Tuning a nanobody against a SiaC family protein

A surface that mixes aromatic rings with acidic side chains poses two chemical problems at once. The rings need nonpolar company, while carboxylates and other polar groups need partners to replace the water they lose on burial. This site belongs to a SiaC family regulatory phosphoprotein domain-containing protein from Cytophagales, and the binder is a nanobody. All structures and effects on binding described here come from computational prediction, not from experiment.

Target sequence: MFIENGKNLIVESKKDAYFVPYVNFDADTQHCLVEGESYLEDAFEFYDNMMNWFKEYFKTHQKVVLDCKLSYFNTSSSRALLDLFRLLKEFEDDGKQITVNWYYPKEDHDDMRIEGEDFMDESEMHLNIISY

Starting nanobody: QVQLVESGGGLVQAGGSLRLSCAASGFTYRIGVMAWYRQAPGKEREWVAAIIISSGSTKYADSVKGRFTISRDNAKNTVYLQMNSLKPEDTAVYYCYVDSRGEYWGQGTQVTVSA

Co-folded model of the target and the binder:
Amino acid sequence: MFIENGKNLIVESKKDAYFVPYVNFDADTQHCLVEGESYLEDAFEFYDNMMNWFKEYFKTHQKVVLDCKLSYFNTSSSRALLDLFRLLKEFEDDGKQITVNWYYPKEDHDDMRIEGEDFMDESEMHLNIISY
Amino acid sequence: QVQLVESGGGLVQAGGSLRLSCAASGFTYRIGVMAWYRQAPGKEREWVAAIIISSGSTKYADSVKGRFTISRDNAKNTVYLQMNSLKPEDTAVYYCYVDSRGEYWGQGTQVTVSA
Repeated sequence: MFIENGKNLIVESKKDAYFVPYVNFDADTQHCLVEGESYLEDAFEFYDNMMNWFKEYFKTHQKVVLDCKLSYFNTSSSRALLDLFRLLKEFEDDGKQITVNWYYPKEDHDDMRIEGEDFMDESEMHLNIISY
Repeated sequence: QVQLVESGGGLVQAGGSLRLSCAASGFTYRIGVMAWYRQAPGKEREWVAAIIISSGSTKYADSVKGRFTISRDNAKNTVYLQMNSLKPEDTAVYYCYVDSRGEYWGQGTQVTVSA
């Protein structure tokens, strides 16, 4: 599922089982992307790999941009995402420079916008809420 | 509140077909995914098929791909599982599953496929 390419974390979308988001965390560009639909058998394991990447990344880096462009996620993914944002808040409180962009489609009756606002309130991590 | 009511189970000979239905009601949030799971005696519950409502995307477990089809009524309150070319190993209790800012399960409907 996860493919390490040097300091990078890459996950390709799978079509044959559950809905697995695309992940591209790139330490060289300091840019991270999570995109697609998240309906996973083990959401905790999936998102824990991403959290572990940030823990390793911030040993040698000071800033990152995370783009989240999710069109759907289930309840277990939601819980795991909250854990991820809480972890990022801890790094930010420790002095790291973190930008989180939460993309939502305008046509989706604001459901995904509200989800981003709820994550911001619950994690205390600032998310830039961006329509597309 | 939220209710999921399954129907359509029964006894069928190998090679036959059944159509399961799940009527969903009482949701206050948009339904995100509707799915079917099944559990055979002495085995763990396994995922069978799912449909993401926003995109219409469907996915199937390898064991049922090409034989089963998940679909939803245009009114968006009923999900179906069309089961063709049934095998004895498809014998199980089939559960409707919905995620809509929470996970919800139906009571299950028995499917029995005789040799």

Numbering runs sequentially along each chain and follows no antibody scheme. The target's loops present Tyr18, Phe19, Tyr39 and Tyr72 along with Glu37, and its helices supply Thr75, Asp111, Glu115 and Asp118. The nanobody meets the rings mainly with CDR2, Val33 of CDR1, Tyr97 of CDR3 and the framework residues Tyr37 and Trp47, while its Arg30 and Arg101 pair with the helical acids. Each step makes a change to the incumbent, the best nanobody so far.

The first change, p.Thr58Pro in CDR2, is predicted to weaken binding. Threonine only grazes the target's Phe19, and the proline variant cannot be placed reliably on the target. So slight a contact explains little, but proline removes a backbone NH and may distort the strand carrying its neighbours.

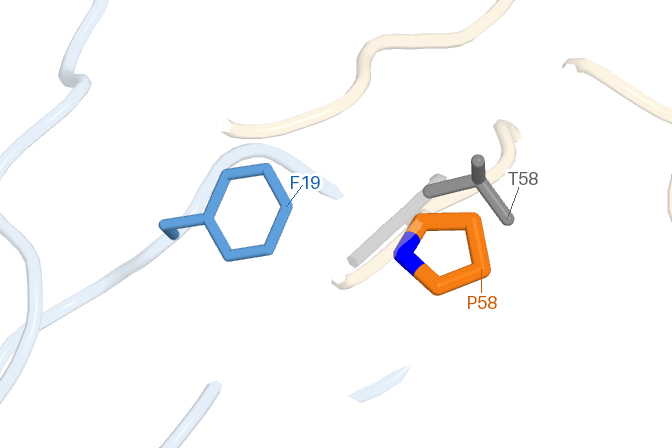
The change p.Thr58Pro is shown near Phe19, with the old side chain in gray, the new one in orange and the target's residues in blue. Each close-up shows one of several predicted models, with close polar atoms joined by dashes; only those that persist from model to model count as bonds in the text.

With p.Ser55Leu, also in CDR2, predicted binding stays about the same. Serine forms a hydrogen bond to the target's Glu37, whereas leucine rests against that residue. The added packing may offset the lost bond, or the bond may be worth little. The incumbent keeps its serine.

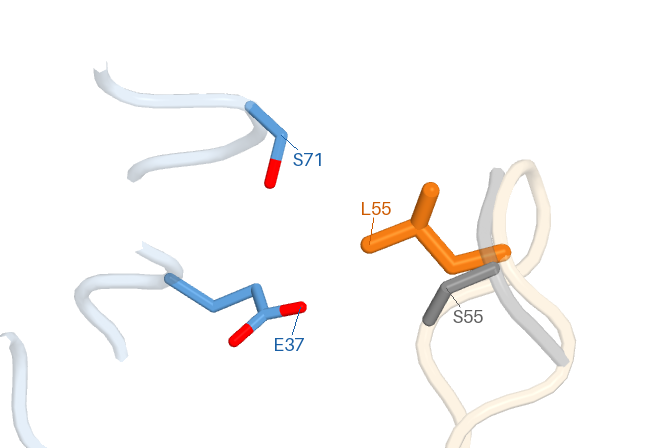
The change p.Ser55Leu is shown with target residues Glu37 and Ser71.

Next, p.Ile52Arg is predicted to weaken binding greatly. This CDR2 isoleucine lies against the target's Phe19, Glu37 and Tyr72, and with arginine no dependable arrangement of the complex emerges. Although a nearby glutamate might seem to invite a positive charge, a long, strongly hydrated side chain probably fits poorly between the rings.

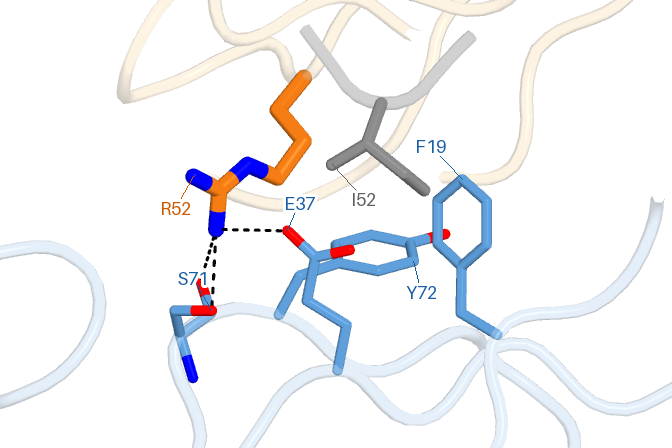
Target residues Phe19, Glu37, Ser71 and Tyr72 are drawn around p.Ile52Arg.

In CDR3, p.Asp99Thr brings a large predicted weakening of binding. Aspartate hydrogen bonds to the target's Tyr72 and Thr75, including the Thr75 backbone, and sits against the target's Asn74. The threonine variant's placement is uncertain. A hydroxyl on a branched carbon presumably cannot reproduce the reach and accepting capacity of a carboxylate.

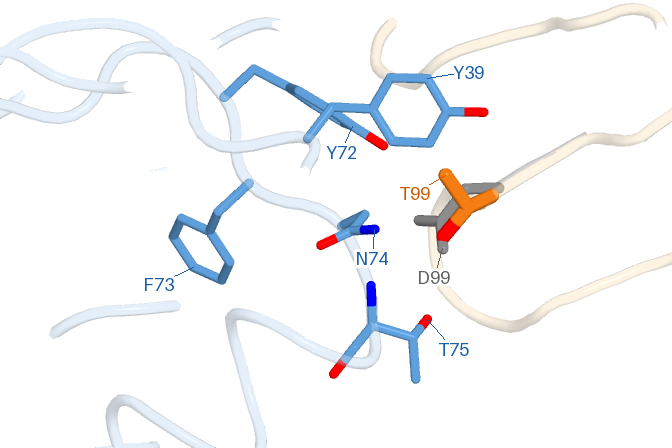
The p.Asp99Thr variant is overlaid on the earlier design's pose, with target residues Tyr39, Tyr72, Asn74 and Thr75.

The CDR1 change p.Gly32Arg is expected to weaken binding. Glycine makes only glancing contact with the target's Tyr72, and the arginine variant has no trustworthy position. A glycine can matter through the room it leaves or the backbone angles it permits, and either could apply here.

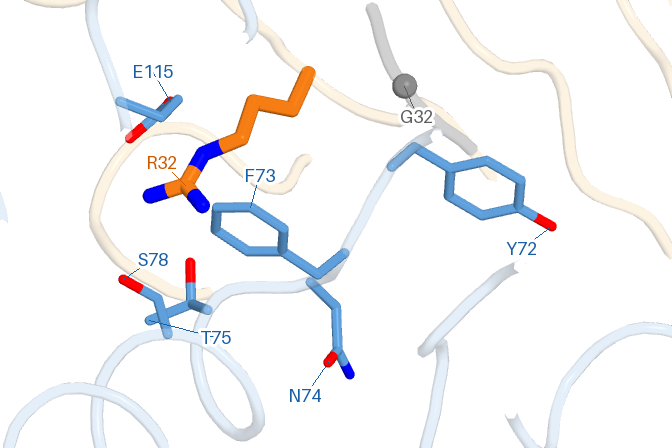
The change p.Gly32Arg appears with target residues including Tyr72, Asn74, Thr75 and Glu115.

Back in CDR2, p.Ile52Thr is predicted to weaken binding. Isoleucine's contacts with the target's Phe19, Glu37 and Tyr72 give way to a poorly defined complex. Threonine keeps the branched shape but is shorter and more polar, which suggests that nonpolar surface matters here. The penalty is milder than for arginine.

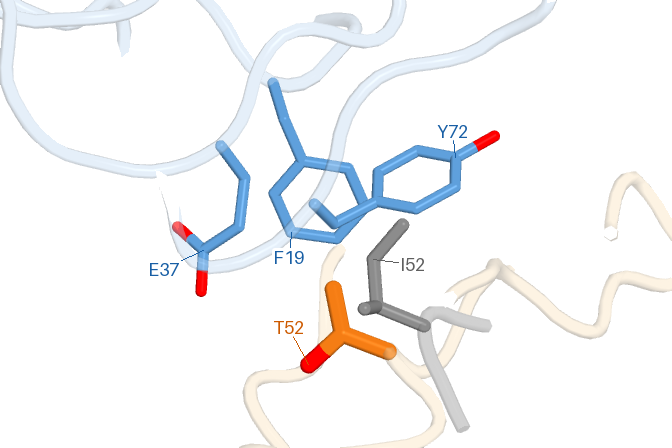
The change p.Ile52Thr is shown beside the target's Phe19, Glu37 and Tyr72.

For p.Asp99Tyr, the prediction is much weaker binding. No reliable contacts appear in place of aspartate's hydrogen bonds to the target's Tyr72 and Thr75. Tyrosine can also form hydrogen bonds, but its hydroxyl sits beyond a bulky ring and would likely overshoot these partners.

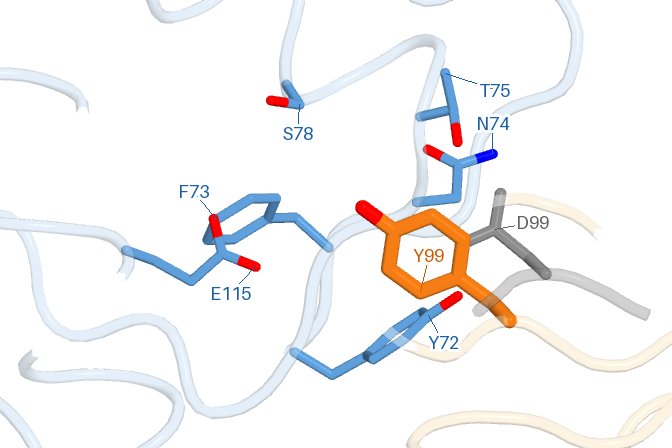
Target residues including Tyr72, Phe73, Asn74 and Thr75 accompany p.Asp99Tyr.

The change p.Val33Trp in CDR1 is predicted to weaken binding sharply. Valine nestles against the target's Tyr39 and Tyr72, while the tryptophan variant finds no convincing fit. Aromatic rings often pair well, but only given space, and the indole probably has too little here.

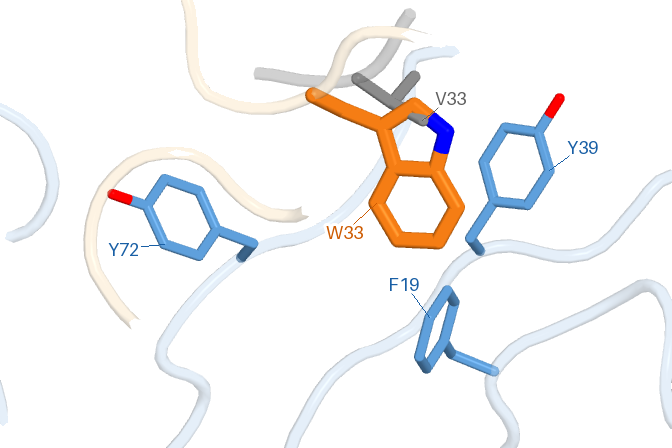
The change p.Val33Trp is drawn with the target's Phe19, Tyr39 and Tyr72.

Modelled binding weakens with p.Ser57Thr in CDR2. Serine lies against the target's Phe19, and how the threonine variant sits is unclear. The contacts give no firm explanation, though the extra methyl group may crowd the ring or alter the loop's preferred shape.

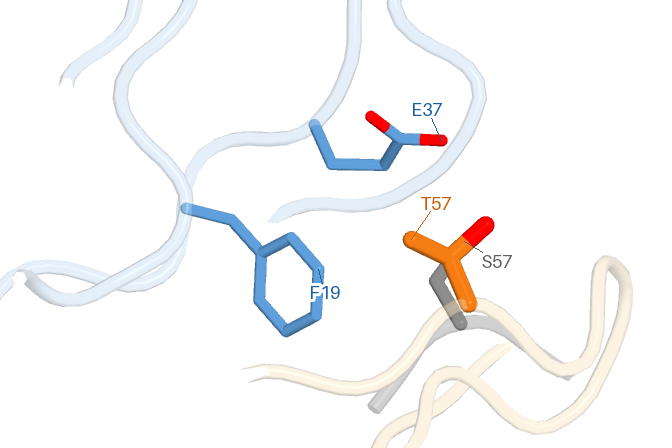
The change p.Ser57Thr is shown with the target's Phe19 and Glu37.

In CDR3, p.Arg101Lys is predicted to strengthen binding, and this variant becomes the incumbent. Both arginine and lysine form salt bridges with the target's Glu115 and Asp118, so the charge pairing is preserved. Elsewhere, the binder's Tyr29 gains a hydrogen bond to the same Glu115. Lysine's compact ammonium group may leave more room around that acid than arginine's broad guanidinium.

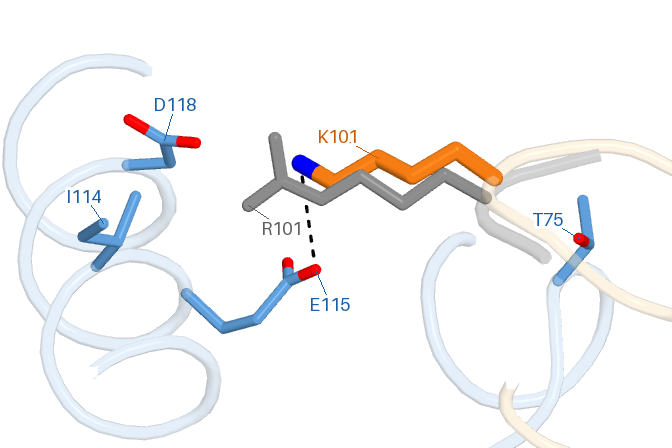
Target residues Thr75, Ile114, Glu115 and Asp118 are drawn around p.Arg101Lys.

Made with Lys101 in place, p.Asp99Asn is predicted to weaken binding severely. The aspartate's bonds to the target's Tyr72 and Thr75 yield to an uncertain complex. Asparagine has nearly the same shape, but it is neutral and replaces an accepting oxygen with a donating NH2. This points to a need for the carboxylate itself.

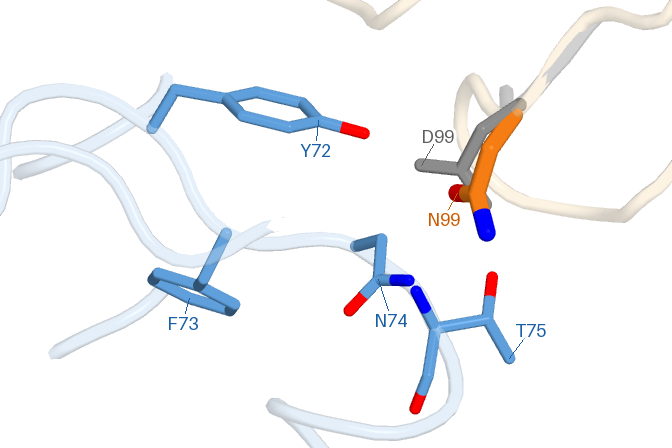
The p.Asp99Asn variant is overlaid on the earlier design's pose, with target residues Tyr72, Phe73, Asn74 and Thr75.

The CDR1 change p.Val33Ala is predicted to strengthen binding greatly, and the incumbent now carries both Ala33 and Lys101. Alanine still touches the target's Tyr39 and Tyr72, and the binder's Trp47 now also lies against that Tyr39. The bond from the binder's Tyr29 to the target's Glu115 disappears, so it seems dispensable. Taken with the tryptophan result, this suggests that a smaller side chain lets the target's tyrosines settle closer to the nanobody.

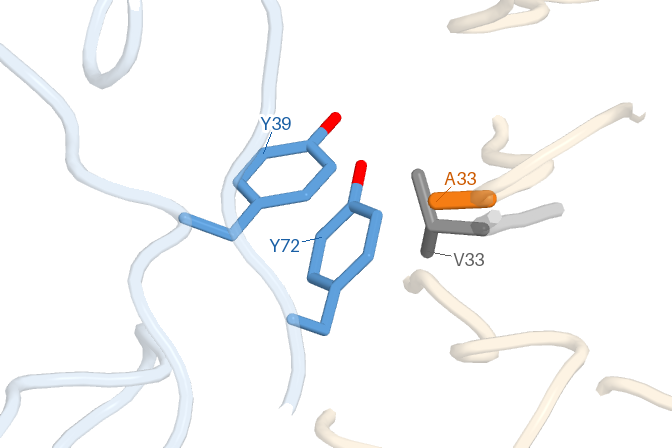
The change p.Val33Ala is shown with the target's Tyr39 and Tyr72.

With p.Ala50Phe in CDR2, binding is expected to weaken greatly. Alanine contacts the target's Tyr39, and the phenylalanine variant cannot be positioned with confidence. That tyrosine is already surrounded by the binder's Ala33, Tyr37, Trp47 and Tyr97, so another ring probably competes for occupied space.

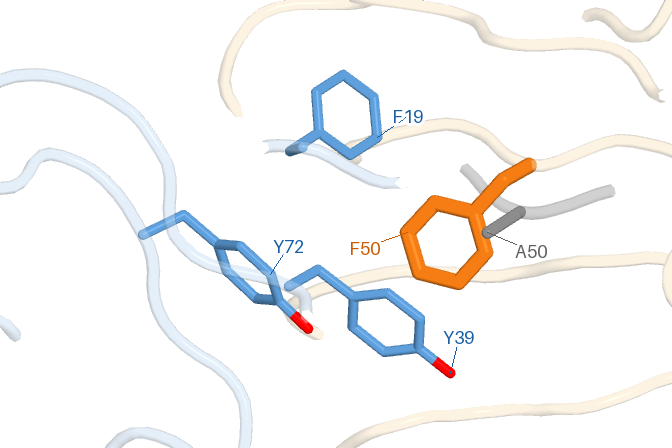
Target residues Phe19, Tyr39 and Tyr72 accompany p.Ala50Phe.

The change p.Ser57Pro is predicted to weaken binding substantially. In this incumbent, serine both touches the target's Phe19 and hydrogen bonds to its Glu37. Proline keeps the ring contact but loses the bond, and the binder's Ser55 loses its own bond to that glutamate. As with threonine, the loop may accommodate a more constrained residue poorly.

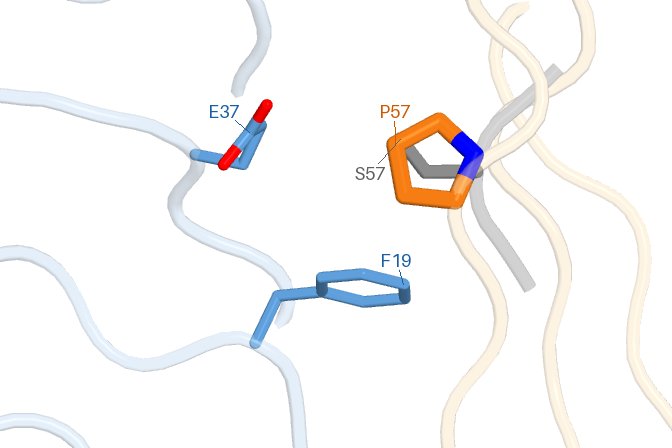
The change p.Ser57Pro appears beside the target's Phe19 and Glu37.

For p.Ile52Pro, predicted binding is far weaker. Isoleucine now rests against the target's Phe19 and Tyr72, and the proline variant has no well-supported placement. Proline is largely nonpolar, but it reaches less far and restricts the backbone, so it likely fails to fill the same space.

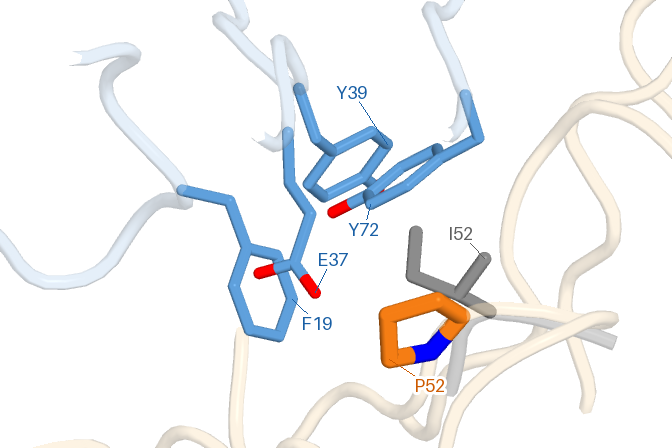
The change p.Ile52Pro is drawn with target residues Phe19, Glu37, Tyr39 and Tyr72.

In CDR3, p.Gly102Tyr is predicted to weaken binding greatly. Glycine's backbone hydrogen bonds to the target's Thr75, whereas tyrosine merely brushes that residue. Tyrosine has the same backbone groups, so the loss suggests that its side chain shifts the loop or prevents a close approach.

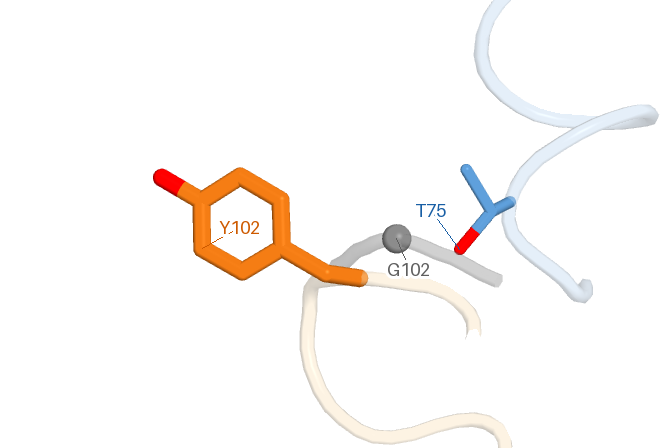
The change p.Gly102Tyr is shown with the target's Thr75.

Repeated on the incumbent with Ala33 and Lys101, p.Asp99Thr is again predicted to weaken binding severely. Aspartate still bonds to the target's Tyr72 and Thr75, and threonine again leaves the complex unresolved. Gains elsewhere apparently cannot compensate for losing this polar anchor.

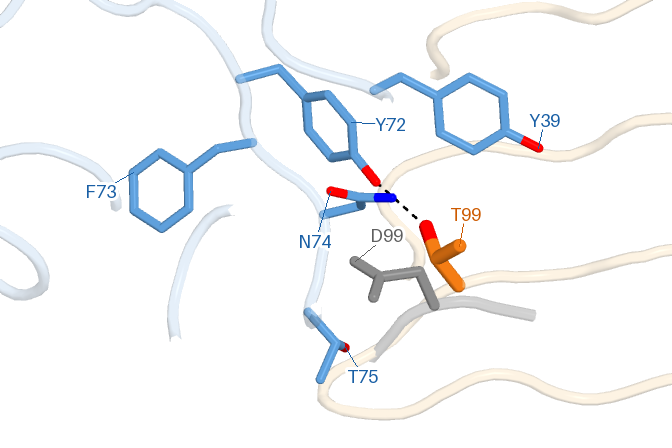
Target residues including Tyr39, Tyr72, Asn74 and Thr75 are drawn around p.Asp99Thr.

In CDR1, p.Gly32Tyr produces a large predicted weakening of binding. Where glycine scarcely reaches the target's Tyr72, tyrosine presses against both that ring and the target's Asp111. Meanwhile the binder's Asp99 gains packing against the target's Tyr72 but loses its bond to the target's Thr75 backbone. Added bulk seems to disturb a more valuable interaction, which could also account for the arginine result here.

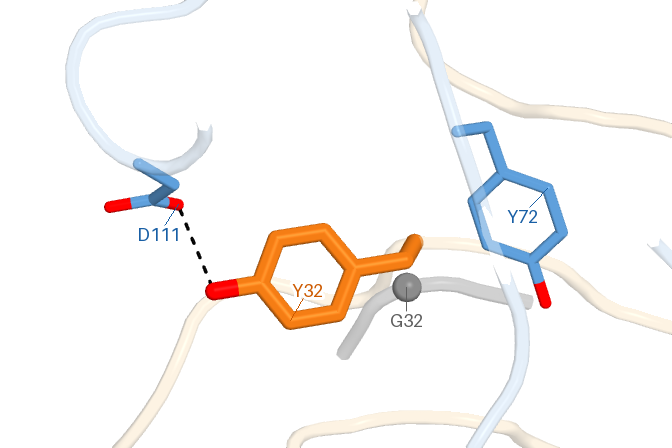
The change p.Gly32Tyr is shown with the target's Tyr72 and Asp111.

The best design overall is p.Val33Ala/p.Arg101Lys. It is predicted to bind far more strongly than the starting nanobody, although confidence in its modelled interface is only moderate.

Final nanobody: QVQLVESGGGLVQAGGSLRLSCAASGFTYRIGAMAWYRQAPGKEREWVAAIIISSGSTKYADSVKGRFTISRDNAKNTVYLQMNSLKPEDTAVYYCYVDSKGEYWGQGTQVTVSA

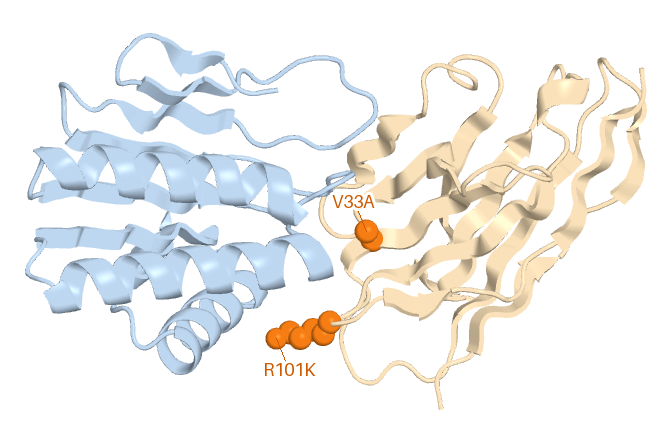
The whole final complex is shown with the target in pale blue, the binder in pale orange and the side chains of p.Val33Ala/p.Arg101Lys as orange spheres.

The predictions favor a binder that fits closely around the target's rings without crowding them. Small side chains at binder positions 33 and 50, alanine in both cases, suit the target's Tyr39, which also meets the binder's Tyr37, Trp47 and Tyr97, none of them varied here. Binder position 52 does best with isoleucine's nonpolar bulk against the target's Phe19 and Tyr72. Serine is preferred at binder position 57, beside the target's Phe19 and Glu37, while position 55 tolerates leucine as well as serine.

On the polar side, the predictions favor the binder's Asp99 carboxylate for the target's Tyr72 and Thr75, with the binder's Gly102 offering its backbone to that threonine. Positive side chains face the acidic helix: in the final model the binder's Arg30 pairs with the target's Asp111 and Glu115, and its Lys101, preferred over arginine, retains a salt bridge only to that glutamate. The things to avoid in the binder are bulk at positions 32, 33, 50 and 102, proline at 52, 57 and 58, polar or charged replacements at 52, and loss of the carboxylate at 99.